The target is an integrase catalytic domain-containing protein from Vibrionales. Its binding site spans a set of strands, where hydrophobic side chains lie among charged ones, and extends over the neighbouring loops and helices.

Target sequence: MLRTIGVIFVSVMLNGCQTSPVESNWLADYRATVISSQLPQELGSVTLVDAKSKANIVTLIFVKKKTLDMDSLIEQVAVSFCDNTEIRLLLESGISYRIITLGKNKIVENLNVISLTQCPH

The starting design is a helical minibinder of 76 residues: NPEYDEEVLRDVEEVADRVDEYLERYEEEEDDEEEFRRLVRAFLRQASPEEFARALAAGGREGVIVYILAYILAPQ

This is the structural model for those sequences.
Amino acid sequence: MLRTIGVIFVSVMLNGCQTSPVESNWLADYRATVISSQLPQELGSVTLVDAKSKANIVTLIFVKKKTLDMDSLIEQVAVSFCDNTEIRLLLESGISYRIITLGKNKIVENLNVISLTQCPH
Amino acid sequence: NPEYDEEVLRDVEEVADRVDEYLERYEEEEDDEEEFRRLVRAFLRQASPEEFARALAAGGREGVIVYILAYILAPQ
């Protein structure tokens, strides 16, 4: 099903030289709320355990049980985000994703950011 | 352990109890087959076996994870 919500936000994107903090903050909060309602998401050796927003940033927290190259994984996610029409629109609206990866003892092992500036186009 | 600001550490503290509960359930080391089966189950809730084969061919198990994350994080 194509998203009618995306049509509403297109008019906001057309003013793209000046992104309104209120609009991107609301969108980040909405995205975090939707993602959080589906948690936890077990993805093999990594589990998504939290999603929250702060300003225009959606923070995602993963727990890793085994060695996994999170830098490689997140790099692939970033490419996929830039190429996915609907996610790219979120980045263009000013949303960024901050990804925190926890290992054993809840030690932060990785911190990654995905934003529009990382897209090749 | 990289240096992180207080906001990151606070975010981690807020989920600490949930993380502990999750890690306690999975204290025993899973073998590679159990981990793979879990990934397959997660994928097939979202997509077809044909899409699984393409994702796996494109990037291995990481490719499958990337696909699921894009699905979860995309507006539906």

All structures and shifts in binding described here are computed from modelled interfaces, and none is measured. At the start, the binder's first helix lies across the target's strands, its second helix meets the stretch around target Leu43, and its fourth helix and tail reach the target's helices. Each candidate is made from the running best and compared with it.

The first candidate has glutamine in place of Ala70 and threonine in place of Leu73, and it comes out ahead in the prediction. Both swaps sit in the fourth helix. Where alanine hardly reached the target, glutamine hydrogen-bonds to target Ser80 and rests against Asn84 and Ile87. Threonine keeps the backbone hydrogen bond to target Arg31 and the contact with Phe81, while trading Ile35 and Leu60 for Ile87 and Tyr97. Neutral polar side chains may suit this partly polar patch. Both swaps are carried forward.

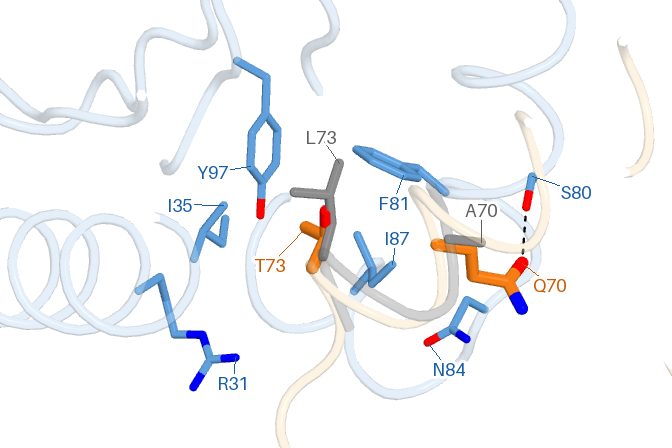
Threonine in place of Leu73 and glutamine in place of Ala70, with old side chains gray, new ones orange, and target residues including Ser80, Phe81 and Ile87 blue. Here and below, any dashes link polar atoms that lie close in one sampled model; the text counts only contacts that most of the models share.

The next candidate puts tryptophan in place of Tyr26 and Ile68, and tyrosine in place of Arg38 and Leu39. Predicted affinity falls sharply, and no reliable complex emerges. In the running best, binder Leu39 and Ile68 both press on target Leu43, while binder Tyr26 hydrogen-bonds to target Glu42. Larger rings may overcrowd this region, though no single swap can be blamed.

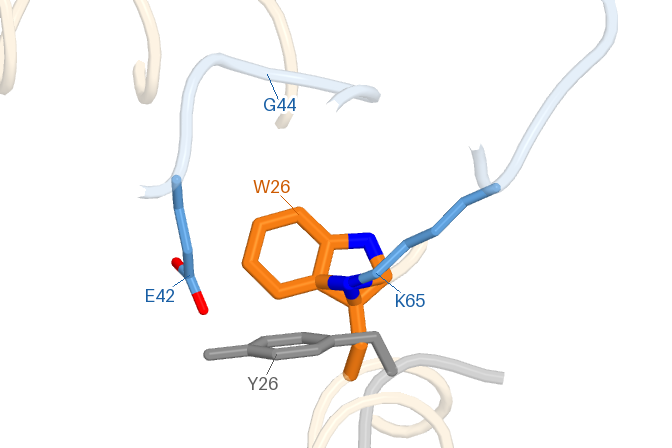
Tryptophan in place of Tyr26, near target Glu42, Gly44 and Lys65.

With leucine in place of Glu35, predicted binding is improved. The glutamate, in the second helix, lay against target Gly44 and Ser45 and formed a salt bridge with Lys66. Leucine gives up the charge pair but still touches target Gly44 and Lys66. An exposed salt bridge often earns little, and a nonpolar side chain probably costs less to withdraw from water onto this loop. The swap is kept.

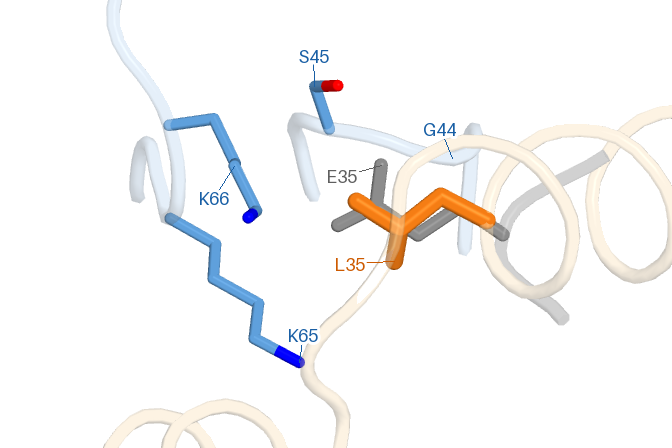
Leucine in place of Glu35, beside target Gly44, Ser45, Lys65 and Lys66.

A candidate with alanine in place of Tyr26 and isoleucine in place of Val66 comes out behind in the prediction. Alanine, in the first helix, still touches target Lys65 but cannot make the tyrosine's hydrogen bond to Glu42. Isoleucine, in the fourth helix, retains target Gln76 and Val77 and adds target Leu73. The missing tyrosine therefore seems the likelier cause, and the pair is dropped.

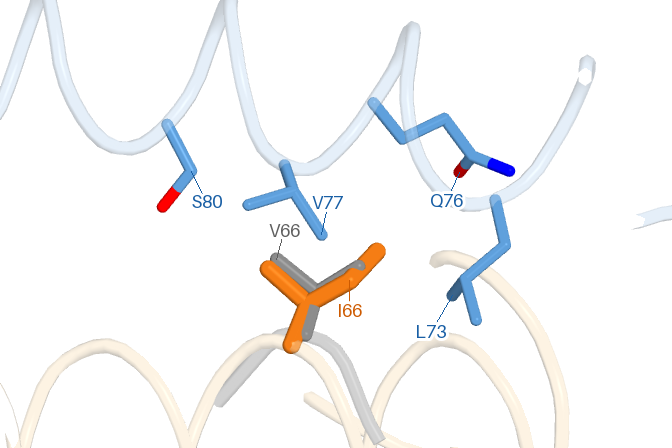
Isoleucine in place of Val66, with target Leu73, Gln76, Val77 and Ser80.

Next come leucine in place of Ala16, glutamate in place of Leu69, isoleucine in place of Ala74 and asparagine in place of Pro75. Predicted binding is greatly reduced, and the binder's placement becomes uncertain. Binder Leu69 had nestled against target Leu43 and Phe62, a hydrophobic setting in which a carboxylate would be costly to bury. That is a plausible cause, although the other swaps may contribute.

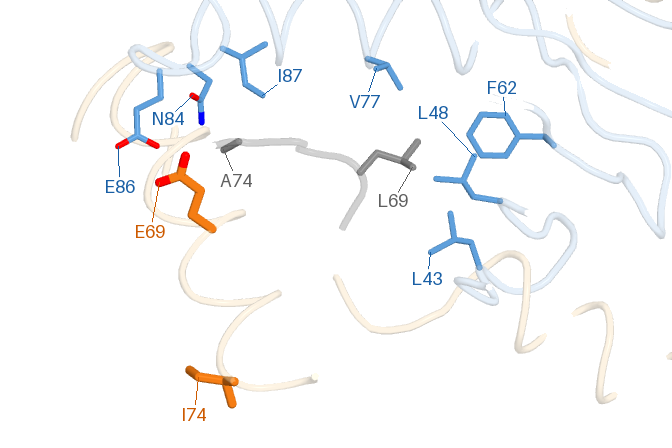
Glutamate in place of Leu69 and isoleucine in place of Ala74, laid onto the earlier design's pose near target Leu43, Phe62 and Ile87.

With tyrosine in place of Glu14, glutamate in place of Leu23 and methionine in place of Ile65, predicted affinity falls. Tyrosine touches target Lys52 but forfeits the salt bridge to it. The new glutamate hydrogen-bonds to the backbone of target Asn105, abandoning the leucine's contacts with Val63 and Lys104. Methionine meets target Leu43 and Leu73 as isoleucine did, so the losses along the first helix probably matter more.

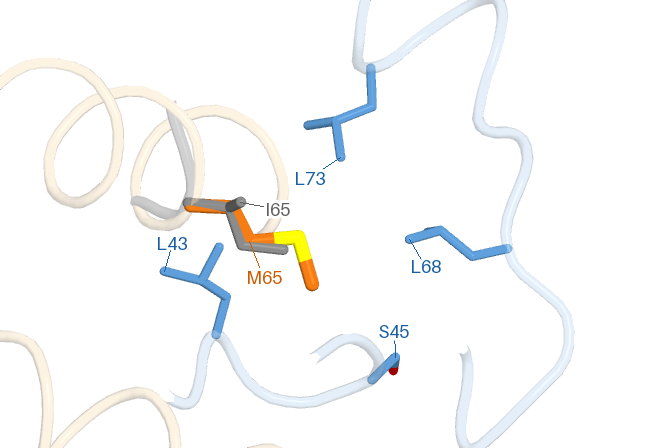
Methionine in place of Ile65, among target Leu43, Ser45, Leu68 and Leu73.

Another candidate carries glutamine in place of Asp11, isoleucine in place of Val12, lysine in place of Gly63 and histidine in place of Pro75. It comes out far behind in the prediction, with no dependable bound arrangement. Previously, binder Val12 touched target Leu102, and the proline lay against target Arg31, Glu86 and Leu90. Disturbing these contacts, or crowding target Gln76 with a lysine, could be responsible, but the cause is unresolved.

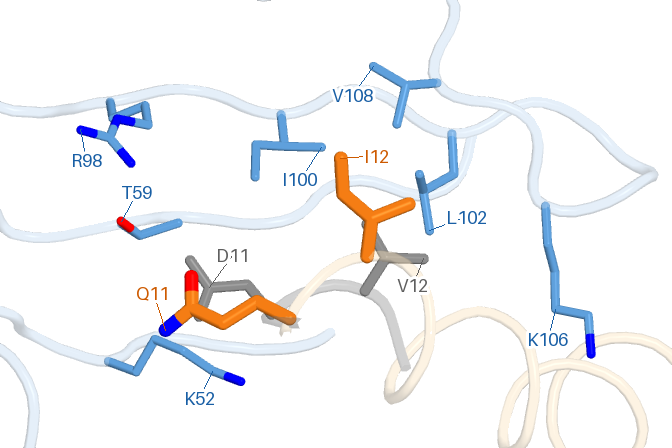
Glutamine in place of Asp11 and isoleucine in place of Val12, laid onto the earlier design's pose near target Lys52, Arg98, Ile100 and Leu102.

With alanine in place of Val19, isoleucine in place of Leu23 and isoleucine in place of Val66, predicted affinity rises. Alanine largely withdraws from target Val63 and Lys106, but binder Ile23 touches both, and binder Ile66 again reaches target Leu73. Binder Ala16 also gains contact with target Lys106, and binder Tyr22 with target Glu42 and Val63. The first helix may be settling differently around the smaller side chain. All three swaps enter the running best and share the credit.

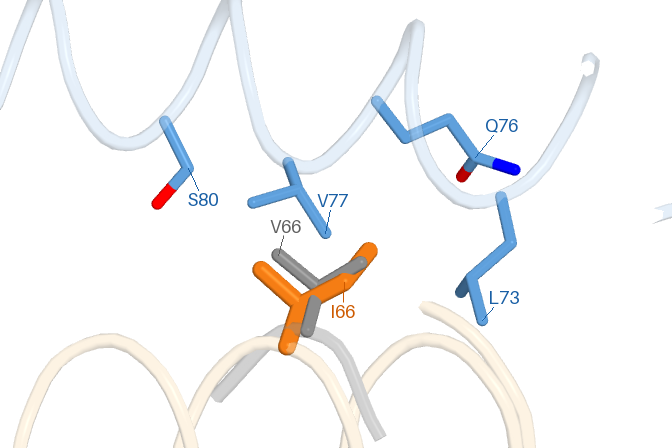
Isoleucine in place of Val66, facing target Leu73, Gln76, Val77 and Ser80.

The following candidate has leucine in place of Asp11, alanine in place of Val15, phenylalanine in place of Tyr22 and serine in place of Ala42. Predicted binding is improved. Leucine exchanges a salt bridge with target Arg98 for packing against Thr59 and Ile100. Alanine lets go of target Val49 but stays on Asp50 and Ile61, and phenylalanine preserves the tyrosine's contacts. In the second helix, serine hydrogen-bonds to the backbone of target Glu42, although binder Arg38 loses its salt bridge to that residue. Nonpolar cover on the strands and the new hydrogen bond may both help, and the whole set is kept.

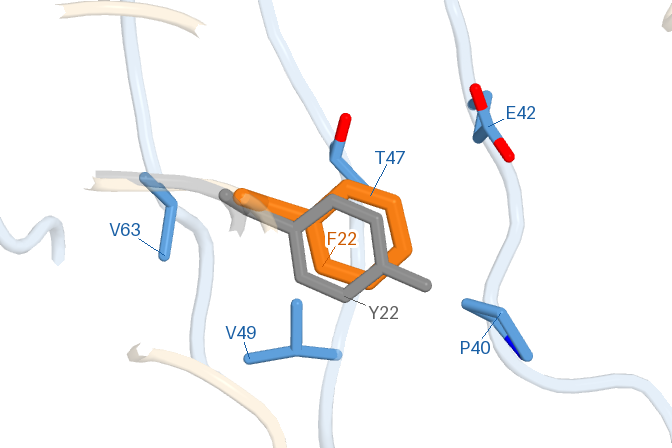
Phenylalanine in place of Tyr22, with target Pro40, Glu42, Thr47, Val49 and Val63.

Alanine in place of Tyr26, now as the only swap, comes out behind in the prediction. In the running best, the ring lies between the target segments Gly44 to Val46 and Val63 to Lys65, and the tyrosine hydrogen-bonds to target Thr47 and the backbone of Gly44 and Val46. Alanine retains only target Lys65. The tyrosine appears to be an anchor, combining a broad packing surface with a well-placed hydroxyl.

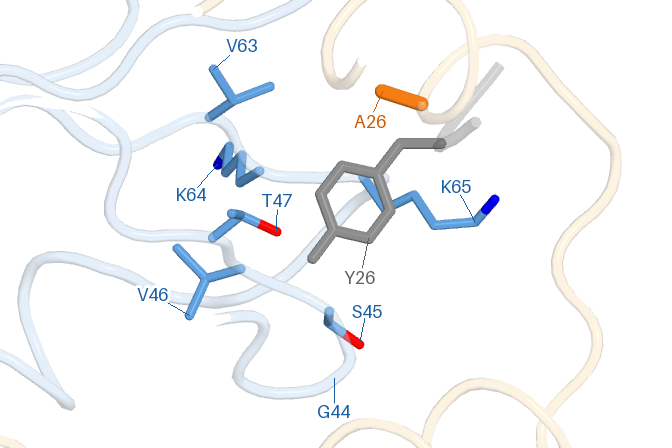
Alanine in place of Tyr26, with target Gly44 to Thr47 and Val63 to Lys65.

Phenylalanine in place of Gln46 leaves predicted binding essentially unchanged. This second-helix position trades a hydrogen bond to target Gln41 for packing against the same residue, while binder Ile72 loses touch with it. The gains and losses seem to cancel, and the glutamine stays.

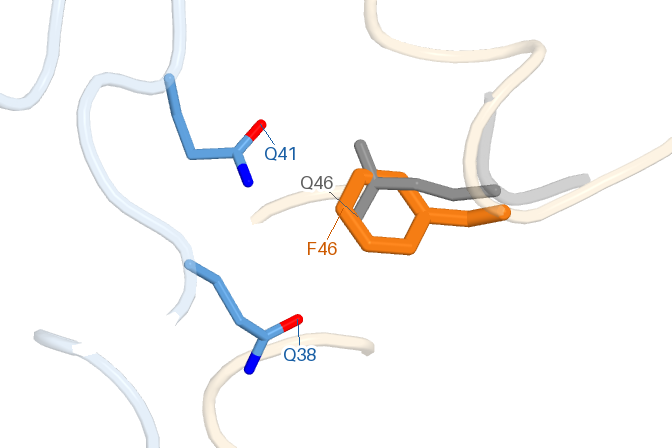
Phenylalanine in place of Gln46, near target Gln38 and Gln41.

With alanine in place of both Tyr26 and Pro75, and leucine in place of Ala74, predicted binding is reduced. The tyrosine's network disappears again. In the tail, leucine adds contact with target Glu86 and the backbone hydrogen bond to target Arg31 passes from binder position 74 to 75, but the proline's packing is lost. The missing tyrosine could explain the result, so the tail's share is unclear.

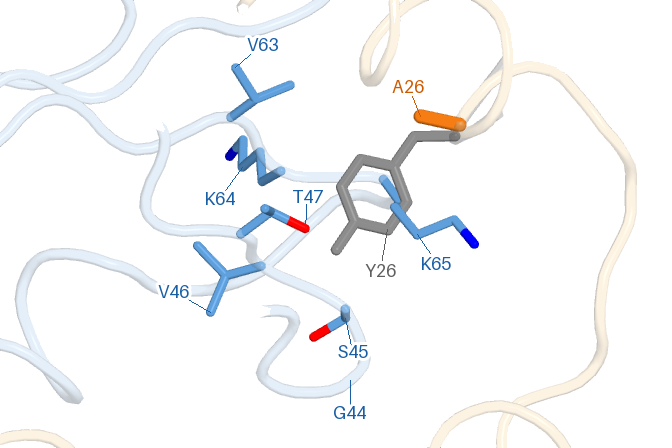
Alanine in place of Tyr26, beside target residues including Gly44, Val46, Thr47 and Lys65.

Leucine in place of Thr73 restores the starting residue, and predicted affinity falls. The backbone still bonds to target Arg31 and the side chain still meets Phe81, but it exchanges target Ile87 and Tyr97 for Leu60. Binder Glu62 also loses its hydrogen bond to target Gln76. This reversal isolates a contribution from threonine and suggests that compact fit matters more here than hydrophobicity.

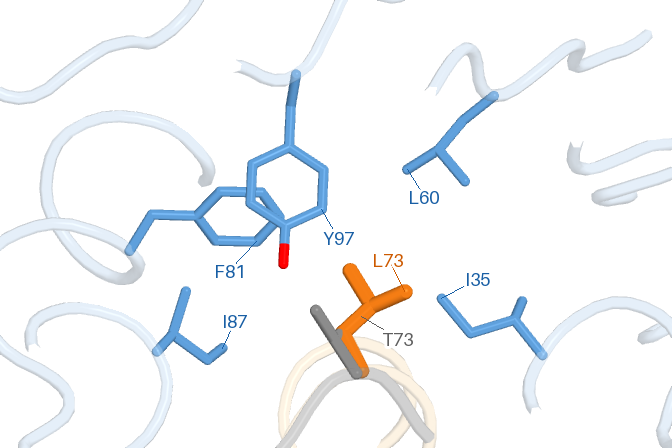
Leucine in place of Thr73, among target Ile35, Leu60, Phe81, Ile87 and Tyr97.

A further candidate combines isoleucine in place of Leu11, tyrosine in place of Glu14 and Ala74, and tryptophan in place of Ala19. It comes out far behind in the prediction and cannot be placed on the target with confidence. Binder Ala19 had faced target Val49, Val63 and Leu102 with little contact, but a small gap need not hold a tryptophan. Crowding at target Ile87 and loss of the salt bridge to target Lys52 are other possible causes.

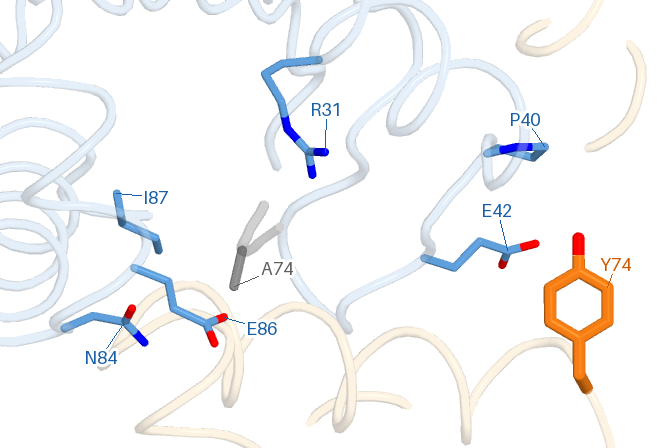
Tyrosine in place of Ala74, laid onto the earlier design's pose with target residues including Arg31, Asn84, Glu86 and Ile87.

When alanine in place of Tyr26 accompanies phenylalanine in place of Gln46, predicted binding is reduced. Phenylalanine again leans on target Gln41, and alanine reaches only target Lys65. Since the phenylalanine alone makes little difference, the lost tyrosine probably accounts for the decline.

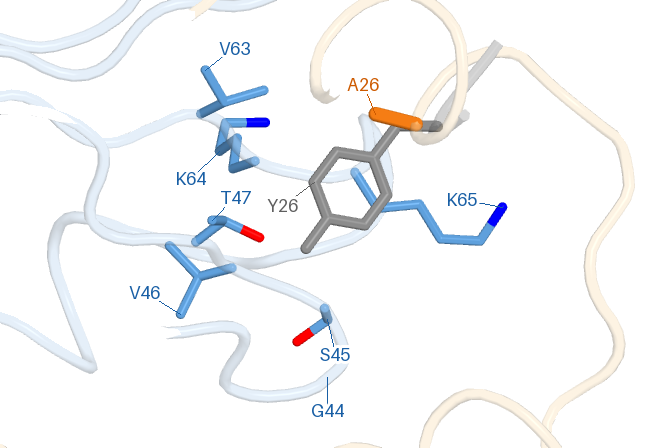
Alanine in place of Tyr26, near target residues including Ser45, Thr47, Val63 and Lys65.

The candidate with alanine in place of both Tyr26 and Pro75, and phenylalanine in place of Gln46, comes out behind in the prediction. Binder Ala75 makes a backbone hydrogen bond to target Arg31 but lacks the proline's contacts with Glu86 and Leu90. Binder Arg38 regains its salt bridge to target Glu42, apparently too little to make up for the tyrosine.

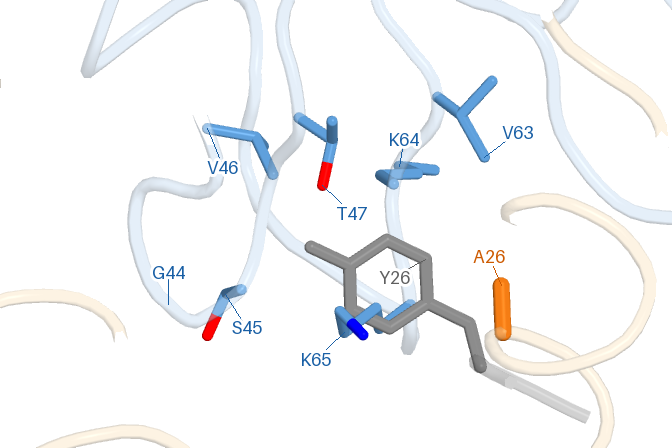
Alanine in place of Tyr26, shown against target Gly44 to Thr47 and Val63 to Lys65.

With serine in place of Pro2, predicted binding is about the same. Neither residue makes lasting contact with the target from the binder's opening loop, which likely explains the indifference. The swap is not adopted.

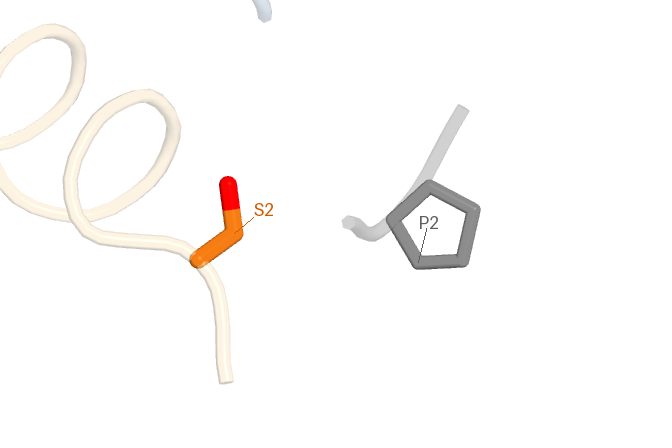
Serine in place of Pro2, with the old binder laid onto the new pose and no target residue close enough to draw.

With aspartate in place of Thr73, predicted affinity falls. Aspartate gains a salt bridge to target Arg31 and a hydrogen bond to Tyr97, yet loses the backbone bond to Arg31 and the packing against Phe81 and Ile87. Binder Gln70 also parts from target Ile87. The new polar bonds probably fail to repay the lost packing and the cost of bringing a charge into a largely nonpolar pocket.

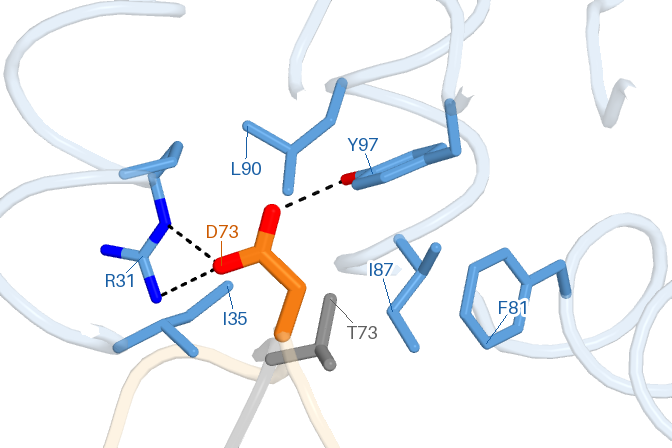
Aspartate in place of Thr73, among target residues including Arg31, Phe81, Ile87 and Tyr97.

The best design overall comes out far ahead of the start in the prediction, with a confidently modelled interface. Its swaps give it Leu11, Ala15, Ala19, Phe22, Ile23, Leu35, Ser42, Ile66, Gln70 and Thr73.

Final sequence: NPEYDEEVLRLVEEAADRADEFIERYEEEEDDEELFRRLVRSFLRQASPEEFARALAAGGREGVIIYILQYITAPQ

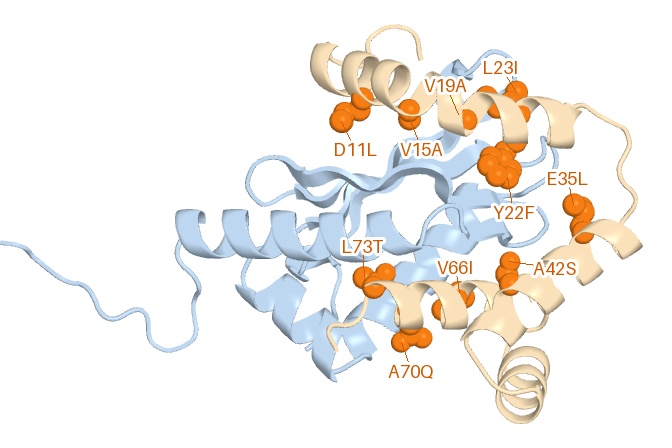
The whole final complex, with the target pale blue, the binder pale orange and the side chains that differ from the start as orange spheres.

Along the target's strands, the predictions favor a binder helix with nonpolar side chains at positions 11, 22 and 23, small ones at 15 and 19, and flanking charges such as Glu14 opposite target Lys52, although these preferences rest on grouped swaps. Single swaps give firmer support to three binder positions: tyrosine at 26 for packing and hydrogen bonds, leucine over glutamate at 35, and compact, neutral threonine over leucine or aspartate at 73.

The favored design also surrounds target Leu43 with aliphatic side chains at binder positions 39, 65, 68 and 69, sets Ile66 against a target helix, and offers neutral hydrogen-bonding groups at 42 and 70. Binder positions 2 and 46 tolerate the swaps tried. The predictions argue against trimming Tyr26 or trading close packing for a salt bridge and, less certainly, against placing a charge at 69 or introducing several large rings into the interface at once.